# Edits to a nanobody against a nuclear transport factor 2 family protein

The starting design was a 117-residue nanobody (VHH), modelled lying along a strand of a nuclear transport factor 2 family protein and reaching across to a short stretch near its N-terminus. Both the structures and the changes in binding described here came from computation, with nothing measured at the bench.

Target sequence (possibly one domain of the protein): MPQTITQTVTDYVHAMAYADEGLMRDVFDPRASIVGTFEGEIEWLSLEDFVDQMRKSERGLPDHDPAFEIMGIDKEGDSASVKLTTRFDGMDFYEYLSLLERDGSWSIVHKLYHIKP

Starting nanobody: QVQLQESGGGLVQPGGSLRLSCAASGSISDDYTVGWYRQAPGKQREPVAISFPSDGEEYAEPVKGRFTISRDNAQNKVYLQMNSLKPEDTAVYYCWLFDNERDENSWGQGTQVTVSS

Structure prediction before any mutation:
Amino acid sequence: MPQTITQTVTDYVHAMAYADEGLMRDVFDPRASIVGTFEGEIEWLSLEDFVDQMRKSERGLPDHDPAFEIMGIDKEGDSASVKLTTRFDGMDFYEYLSLLERDGSWSIVHKLYHIKP
Amino acid sequence: QVQLQESGGGLVQPGGSLRLSCAASGSISDDYTVGWYRQAPGKQREPVAISFPSDGEEYAEPVKGRFTISRDNAQNKVYLQMNSLKPEDTAVYYCWLFDNERDENSWGQGTQVTVSS
């Protein structure tokens, strides 16, 4: 089923909240990177590193829909940028997603995150 | 910052139609992304329809084929035509605008749509 920008972002947030590895691989391009600063160090992960990190986490399952807000979407042809706020593991994030459209579906090719103070 | 005001909500029977209108206090640039979100009781606000400046529109899967977003930039208006309404469409509907040049978004106050048999 073709994925819109907003559905791809929603599915990404759900994949994080429920630690759903299959869904995470579905919303990301396999060559994607995930970058940000965590505990003073730059993280620069491949998708598989990110999925591994998610698998090893002992997160409890959420008891309701995960909290997020799309702050902005900028689209030009087959390219898009989305800024959103999310809440995972008691932390609030700004996230910047870069997406490409291929074969009628949008996939995340890069995630940059910033932990909100 | 652009201020947004929705109108056109109300009570309607299943299968009915409504047209929501959103008036902007300032000019709607051809470059703005505009859209409609909705929030049902006890749920997070979710995107319904997004209109991009270059071309194209996105619709959430539950409303695809039933709802149509349009904009009239000359009159600073955004519309949502809602056909074949269902009880699950009951929500407060919010107009949304993203100014990518200023990296700013704007929300309306919301208009209630109730679909009740």

Residues are numbered sequentially along each chain, not by an antibody scheme. From CDR3, W96 and F98 lay over target G72, with F98 also touching target I73. N100 hydrogen-bonded to target D74, N105 bonded to the backbone of target M71, and D103 formed a salt bridge with target K83. In CDR1, T33 hydrogen-bonded to the backbone of target I73.

From CDR2, F52 rested against target I73 and K75, D55 paired with that same lysine, and E58 met target T4, I5 and T6. In the framework, P47 touched target T6 and Q44 bonded to the backbone of the target loop at D65 and P66.

Each trial edited the best design so far, called the template, and was compared with it. The starting design was the first template.

Trial 1. With T33R+F52D in place, predicted binding fell sharply. The variant could not be placed reliably on the target. Arginine is much longer than the threonine that had bonded to target I73, and aspartate put a charge where a ring had covered I73 and K75. Either change could have been responsible, and neither was kept.

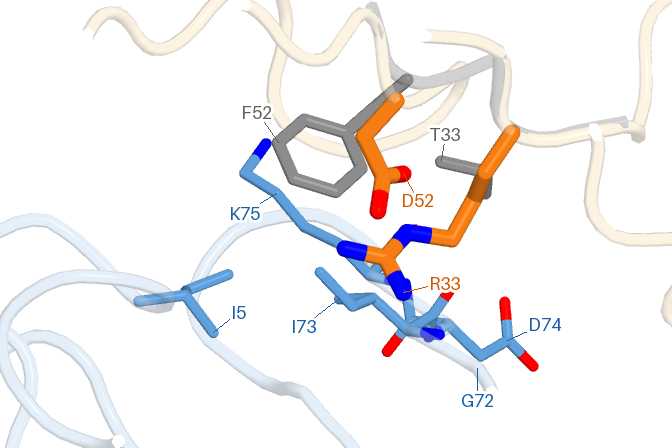
T33R+F52D is laid onto the earlier design's pose near target I73 and K75, with old side chains gray, new ones orange and target residues blue. Dashes in these pictures mark polar contacts in a single prediction; the text goes by what most predictions agree on, which may be fewer bonds.

Trial 2. The D55Y variant was predicted to leave the nanobody far less able to bind. D55 had held target K75 through a salt bridge and a backbone hydrogen bond, and with tyrosine no dependable pose emerged. Loss of the charge, or the bulk of a ring in this CDR2 turn, may explain it. D55 stayed.

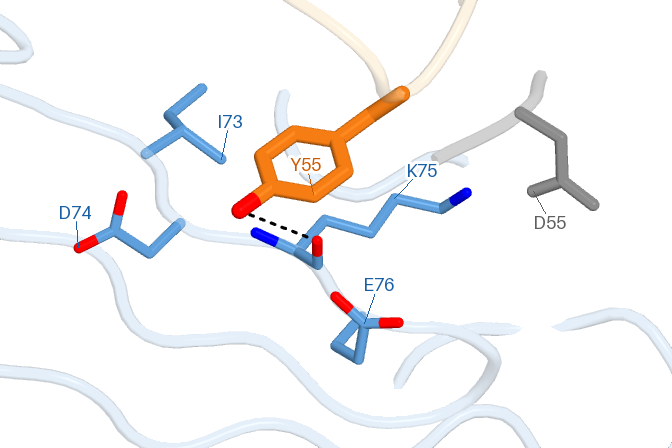
D55Y is shown with target I73, D74, K75 and E76.

Trial 3. The F52T variant probably bound much worse, according to the model. Its position on the target became uncertain. As a single edit, it showed that position 52 mattered in its own right: threonine is presumably too small and polar to cover target I73 and the hydrocarbon stem of K75. The template was unchanged.

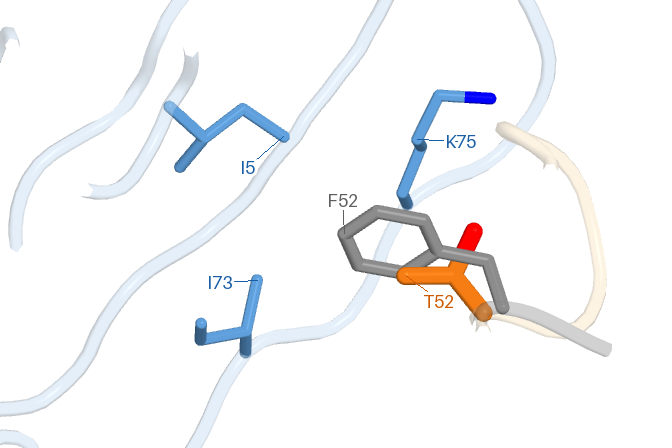
F52T is laid onto the earlier design's pose beside target I5, I73 and K75.

Trial 4. For F98Y, predicted affinity was higher than the template's. The CDR3 ring kept its contacts with target G72 and I73 and now reached M71 too. Glycine has no side chain, so a flat ring can lie close to the strand there, and tyrosine may have extended that cover. No hydrogen bond to the target appeared for the added hydroxyl. This variant became the template, in which F52 also touched target I5.

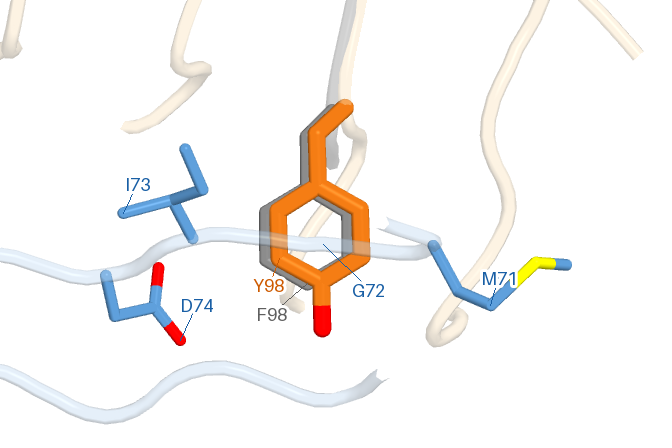
F98Y is shown with target M71, G72, I73 and D74.

Trial 5. With F52D+W96I in place, computed binding dropped steeply. No convincing complex formed in the model. The edits removed two rings, F52 from target I5, I73 and K75, and W96 from target G72. Lost nonpolar cover was a likely cause, though the share due to W96I could not be separated. Both were discarded.

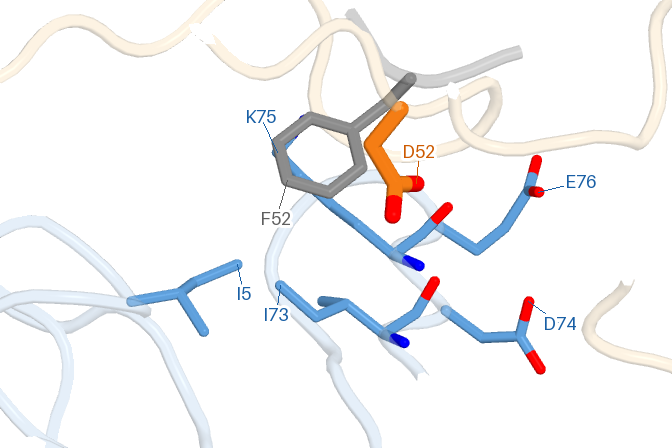
F52D is laid onto the earlier design's pose with target I5, I73, D74, K75 and E76.

Trial 6. The S54Y+Y98L variant was expected to be less able to bind. In CDR2, S54 had only grazed target K75, and tyrosine found no lasting contact. L98 touched target I70 as well as M71 to I73, but the nanobody shifted. It gained contacts through I50, W96 and N100 while losing the backbone bonds from T33 to target I73 and from Q44 to target D65 and P66. The new contacts apparently did not make up for the old ones, and the pair was dropped.

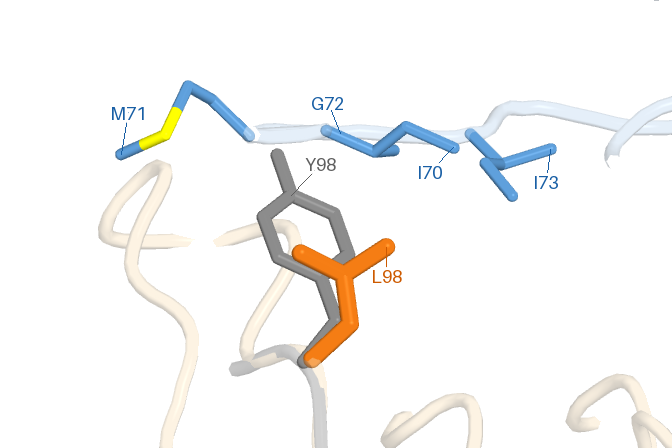
Y98L is shown with target I70 to I73, with the old binder laid onto the new pose.

Trial 7. The F52S+D103N variant probably bound far worse in the model. S52 still touched target I73 and bonded to its backbone, but no longer reached I5 or K75. Neutral N103 only brushed target K83, ending the salt bridge. The nanobody moved, with T33 switching to the backbone of target M71, Y37 bonding to that of I70, and Q44 losing its loop bonds. The drop resembled that of F52T, although D103N may have contributed. Neither edit was retained.

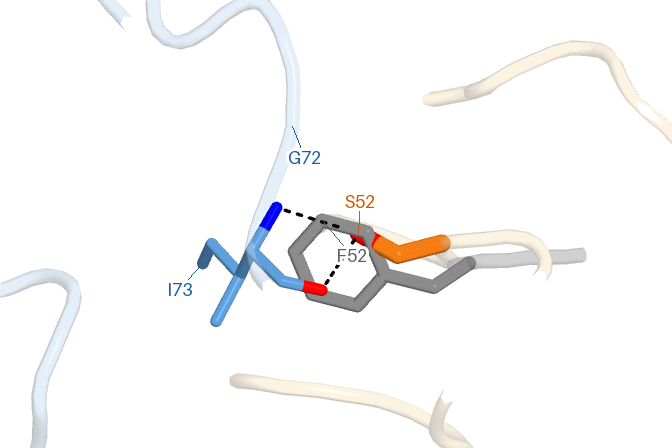
F52S is shown with target G72 and I73, with the old binder laid onto the new pose.

Trial 8. For N100P, predicted affinity was similar to the template's. Proline could not supply the hydrogen bond that N100 had made to target D74, and hardly met that residue. Q44 also lost its packing against target D65. The D74 bond therefore seemed to add little, perhaps because water can satisfy both partners. With no gain, the template kept N100.

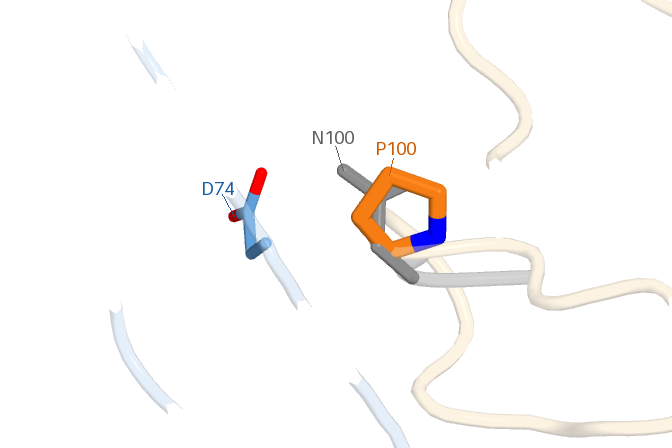
N100P is shown next to target D74.

Trial 9. With F52I in place, modelled binding fell a long way. Isoleucine kept the contact with target I73 but lost I5 and K75. The nanobody slid, picking up contacts with target I70, F68 and Q7 while giving up the backbone bonds made by T33 and Q44. Being hydrophobic was evidently not enough, and the reach and flat shape of phenylalanine seemed to matter. F52 remained.

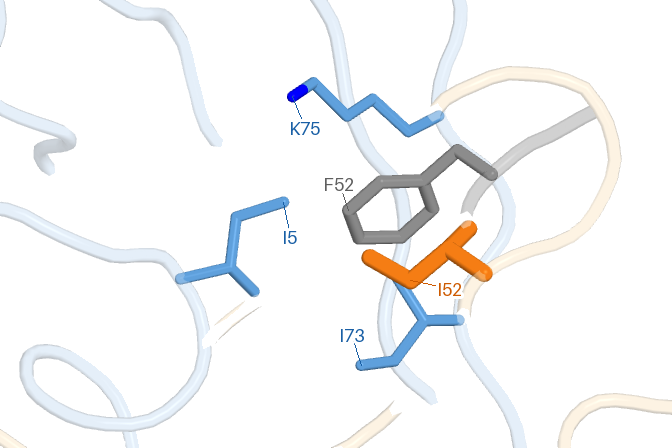
F52I is shown with target I5, I73 and K75.

Trial 10. The E57T variant was predicted to be about as able to bind as the template. Neither side chain at this CDR2 position made a persistent contact with the target, which fitted the indifference to a lost negative charge. The edit was not carried forward.

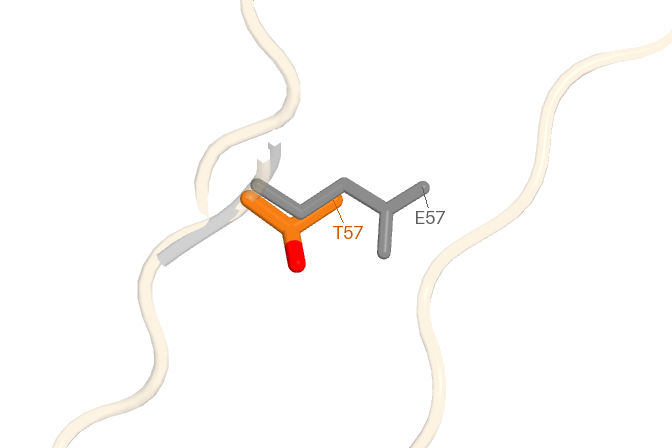
E57T is shown with no target residue near enough to be drawn.

Trial 11. The I50T+D103T variant probably bound worse, going by the prediction. CDR2 position 50 only skimmed target T6 with either residue, while T103 lost touch with target K83. W96 gained a contact with target I73, but the hydrogen bonds from Q44 to target P66 and from E58 to target T6 disappeared. The missing salt bridge was a plausible cause, though I50T could also have disturbed its neighbours. The template stood.

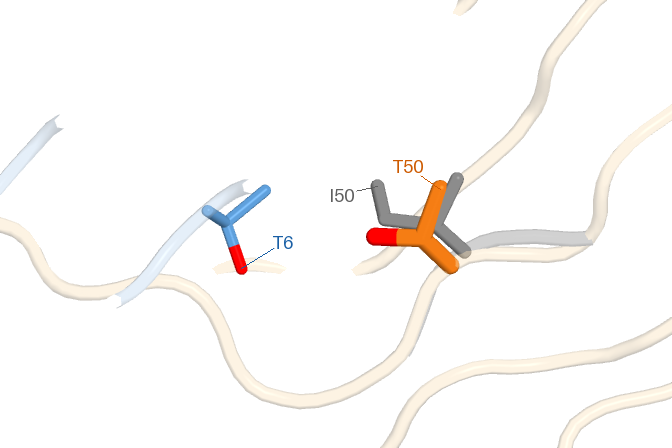
I50T is shown beside target T6.

Trial 12. For T33N, computed affinity was far below the template's. Asparagine still bonded to the backbone of target I73. Elsewhere, D55 regained a salt bridge with target K75 and N105 bonded to target E69, while F52 lost target I5, W96 lost target G72 and Q44 lost its bond to target D65. These exchanges did not clearly explain so large a drop. Threonine's compact shape may have helped seat the nearby rings, and T33 was kept.

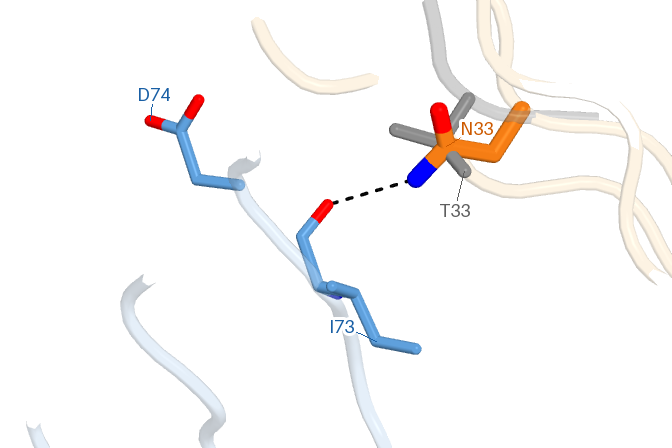
T33N is shown with target I73 and D74.

Trial 13. With T33H+F52W in place, predicted binding fell heavily. The model found no trustworthy arrangement for the two proteins. Both edits enlarged residues that met target I73, so crowding was a reasonable guess. Because they came together, the effect of tryptophan alone remained unknown. Both were set aside.

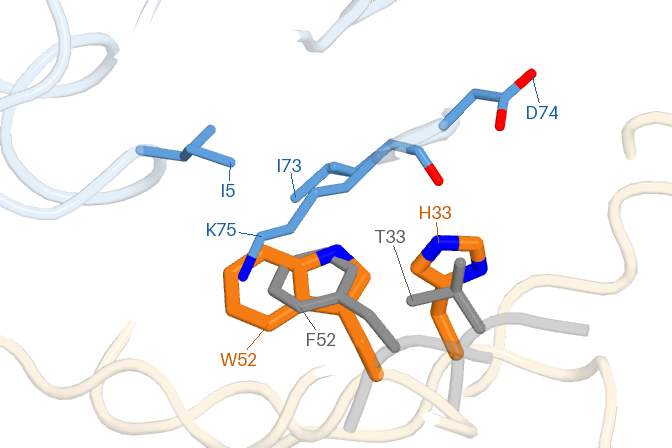
T33H+F52W is shown with target I5, I73, D74 and K75.

Trial 14. The Y98F+N105L variant was expected to be much less able to bind. It lacked a well-defined pose. Y98F restored the starting residue, so this was simply the starting design with leucine at 105. That pointed to N105L for the loss of the pose, perhaps because a leucine side chain cannot hydrogen-bond to the backbone of target M71. The template did not change.

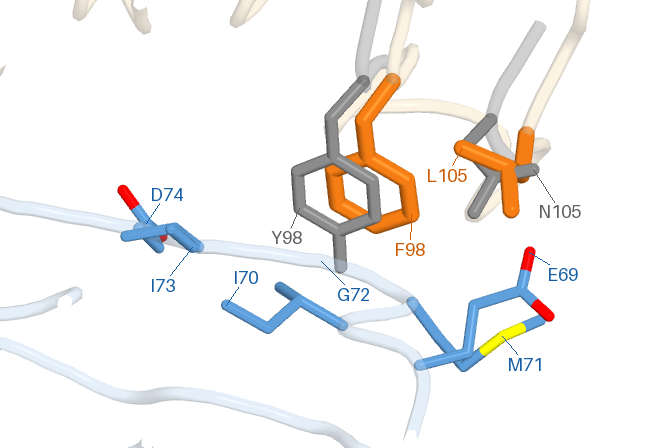
Y98F+N105L is shown along target E69 to D74.

Trial 15. The F52L+Y98F variant probably bound much worse, as modelled. Its placement was unresolved. It differed from the starting design only by F52L, which suggested that leucine, like isoleucine, could not replace the ring against target I73 and K75. Undoing F98Y probably added to the deficit, and neither edit was adopted.

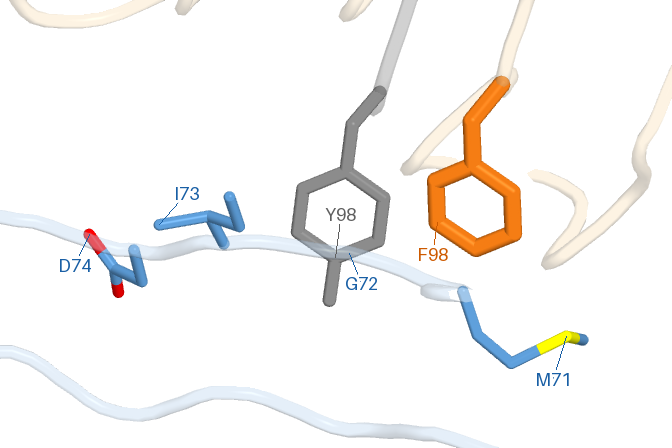
Y98F is shown with target M71, G72, I73 and D74.

Trial 16. For Y98R+D103Y, predicted affinity was far lower than the template's. No reliable binding position was found. Arginine put a flexible, charged chain over the largely nonpolar target stretch from M71 to I73, and tyrosine removed the acid that had paired with target K83. Either could have done the damage, and both were dropped.

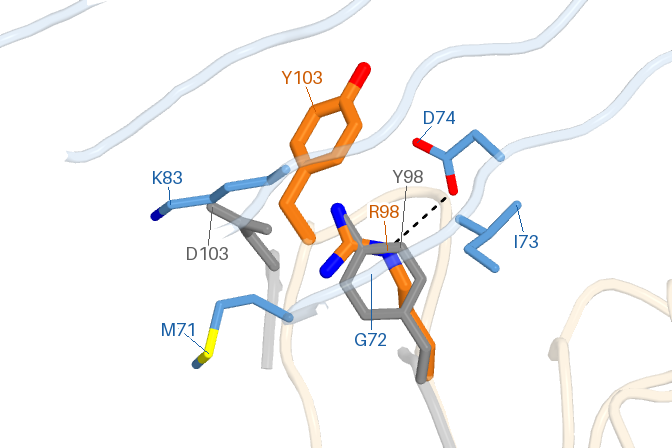
Y98R+D103Y is shown with target M71 to D74 and K83.

Trial 17. With S54H+Y98R in place, computed binding declined severely. The pose was again uncertain. Histidine replaced a serine at the fringe of target K75, and arginine displaced the ring over target M71 to I73. Y98R was shared with the previous trial, making it the likelier cause, though it was never tried alone. The template was retained.

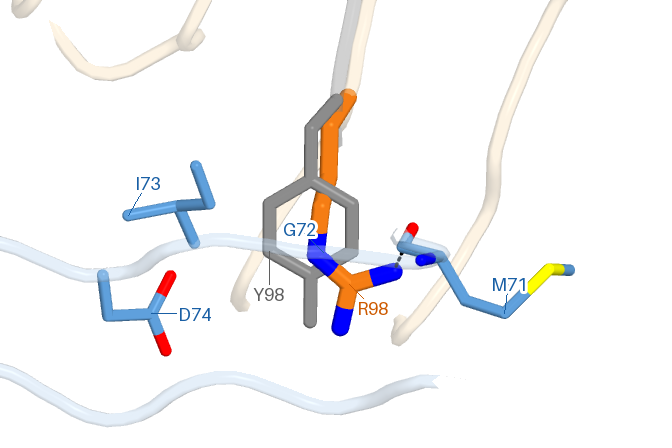
Y98R is shown with target M71, G72, I73 and D74.

Trial 18. The P53A+G56S variant was predicted to leave the nanobody better able to bind. Neither CDR2 position had been in regular contact with the target. A53 stayed clear of it, but S56 formed a hydrogen bond to target K75, while E58 lost its bond to the side chain of target T6. The new bond may have helped, as may a change in the turn's flexibility on replacing proline and glycine. Credit belonged to the pair, and this variant became the template.

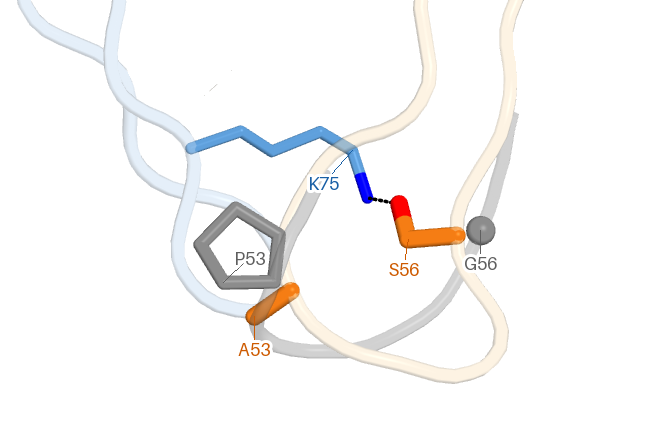
P53A+G56S is shown with target K75.

Trial 19. The W96Y+Y98F variant probably bound far worse, by the model's estimate. It settled into no credible pose. W96 and Y98 had both lain over target G72 and I73, and the smaller aromatic side chains may have covered too little of the strand. The two effects were not separated, and neither edit was kept.

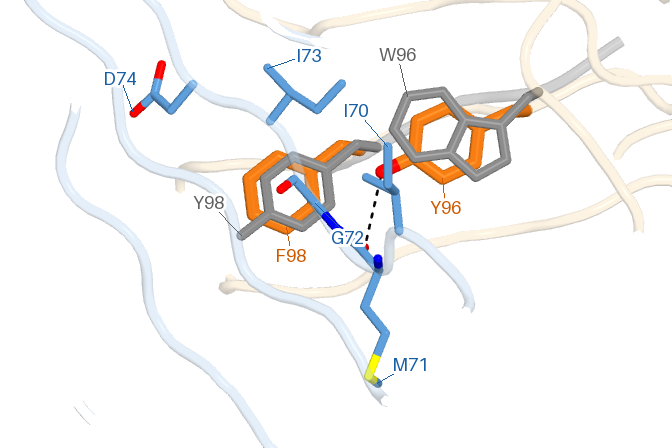
W96Y+Y98F is shown along target I70 to D74.

The best design overall came from trial 18 and carried P53A+G56S+F98Y. Its predicted binding was far better than the starting design's, although its modelled interface was only moderately confident. In it, framework W107 also hydrogen-bonded to target E69, and D55 was no longer a steady partner of target K75.

Final nanobody: QVQLQESGGGLVQPGGSLRLSCAASGSISDDYTVGWYRQAPGKQREPVAISFASDSEEYAEPVKGRFTISRDNAQNKVYLQMNSLKPEDTAVYYCWLYDNERDENSWGQGTQVTVSS

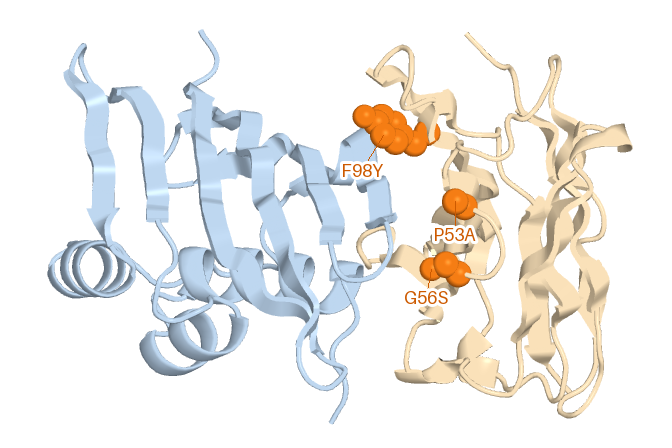
The final complex is shown with the target pale blue, the binder pale orange and the side chains that differ from the start as orange spheres.

The predictions favored aromatic cover on the target strand around G72 and I73. That meant phenylalanine at binder position 52, spanning target I5, I73 and K75, with tryptophan at 96 and tyrosine at 98 lying over target G72 and I73. The evidence was firmest for F52 and Y98, since W96 was only changed alongside other edits.

Around those rings, the predictions favored compact polar partners: T33 and N105 for the backbone of target I73 and M71, and Q44 for the target loop at D65 and P66. Near the target's lysines they favored S56, together with A53, at K75, aspartate over tyrosine at 55, and, less certainly, an acid at 103 for K83. Positions 57 and 100 each tolerated the one edit tried.

The changes to avoid, on these predictions, were small or aliphatic residues at 52, larger residues at 33, leucine at 105 and probably arginine at 98. Every variant that shifted into a new pose and gave up the T33 and Q44 backbone bonds was predicted to bind worse, whatever contacts it gained.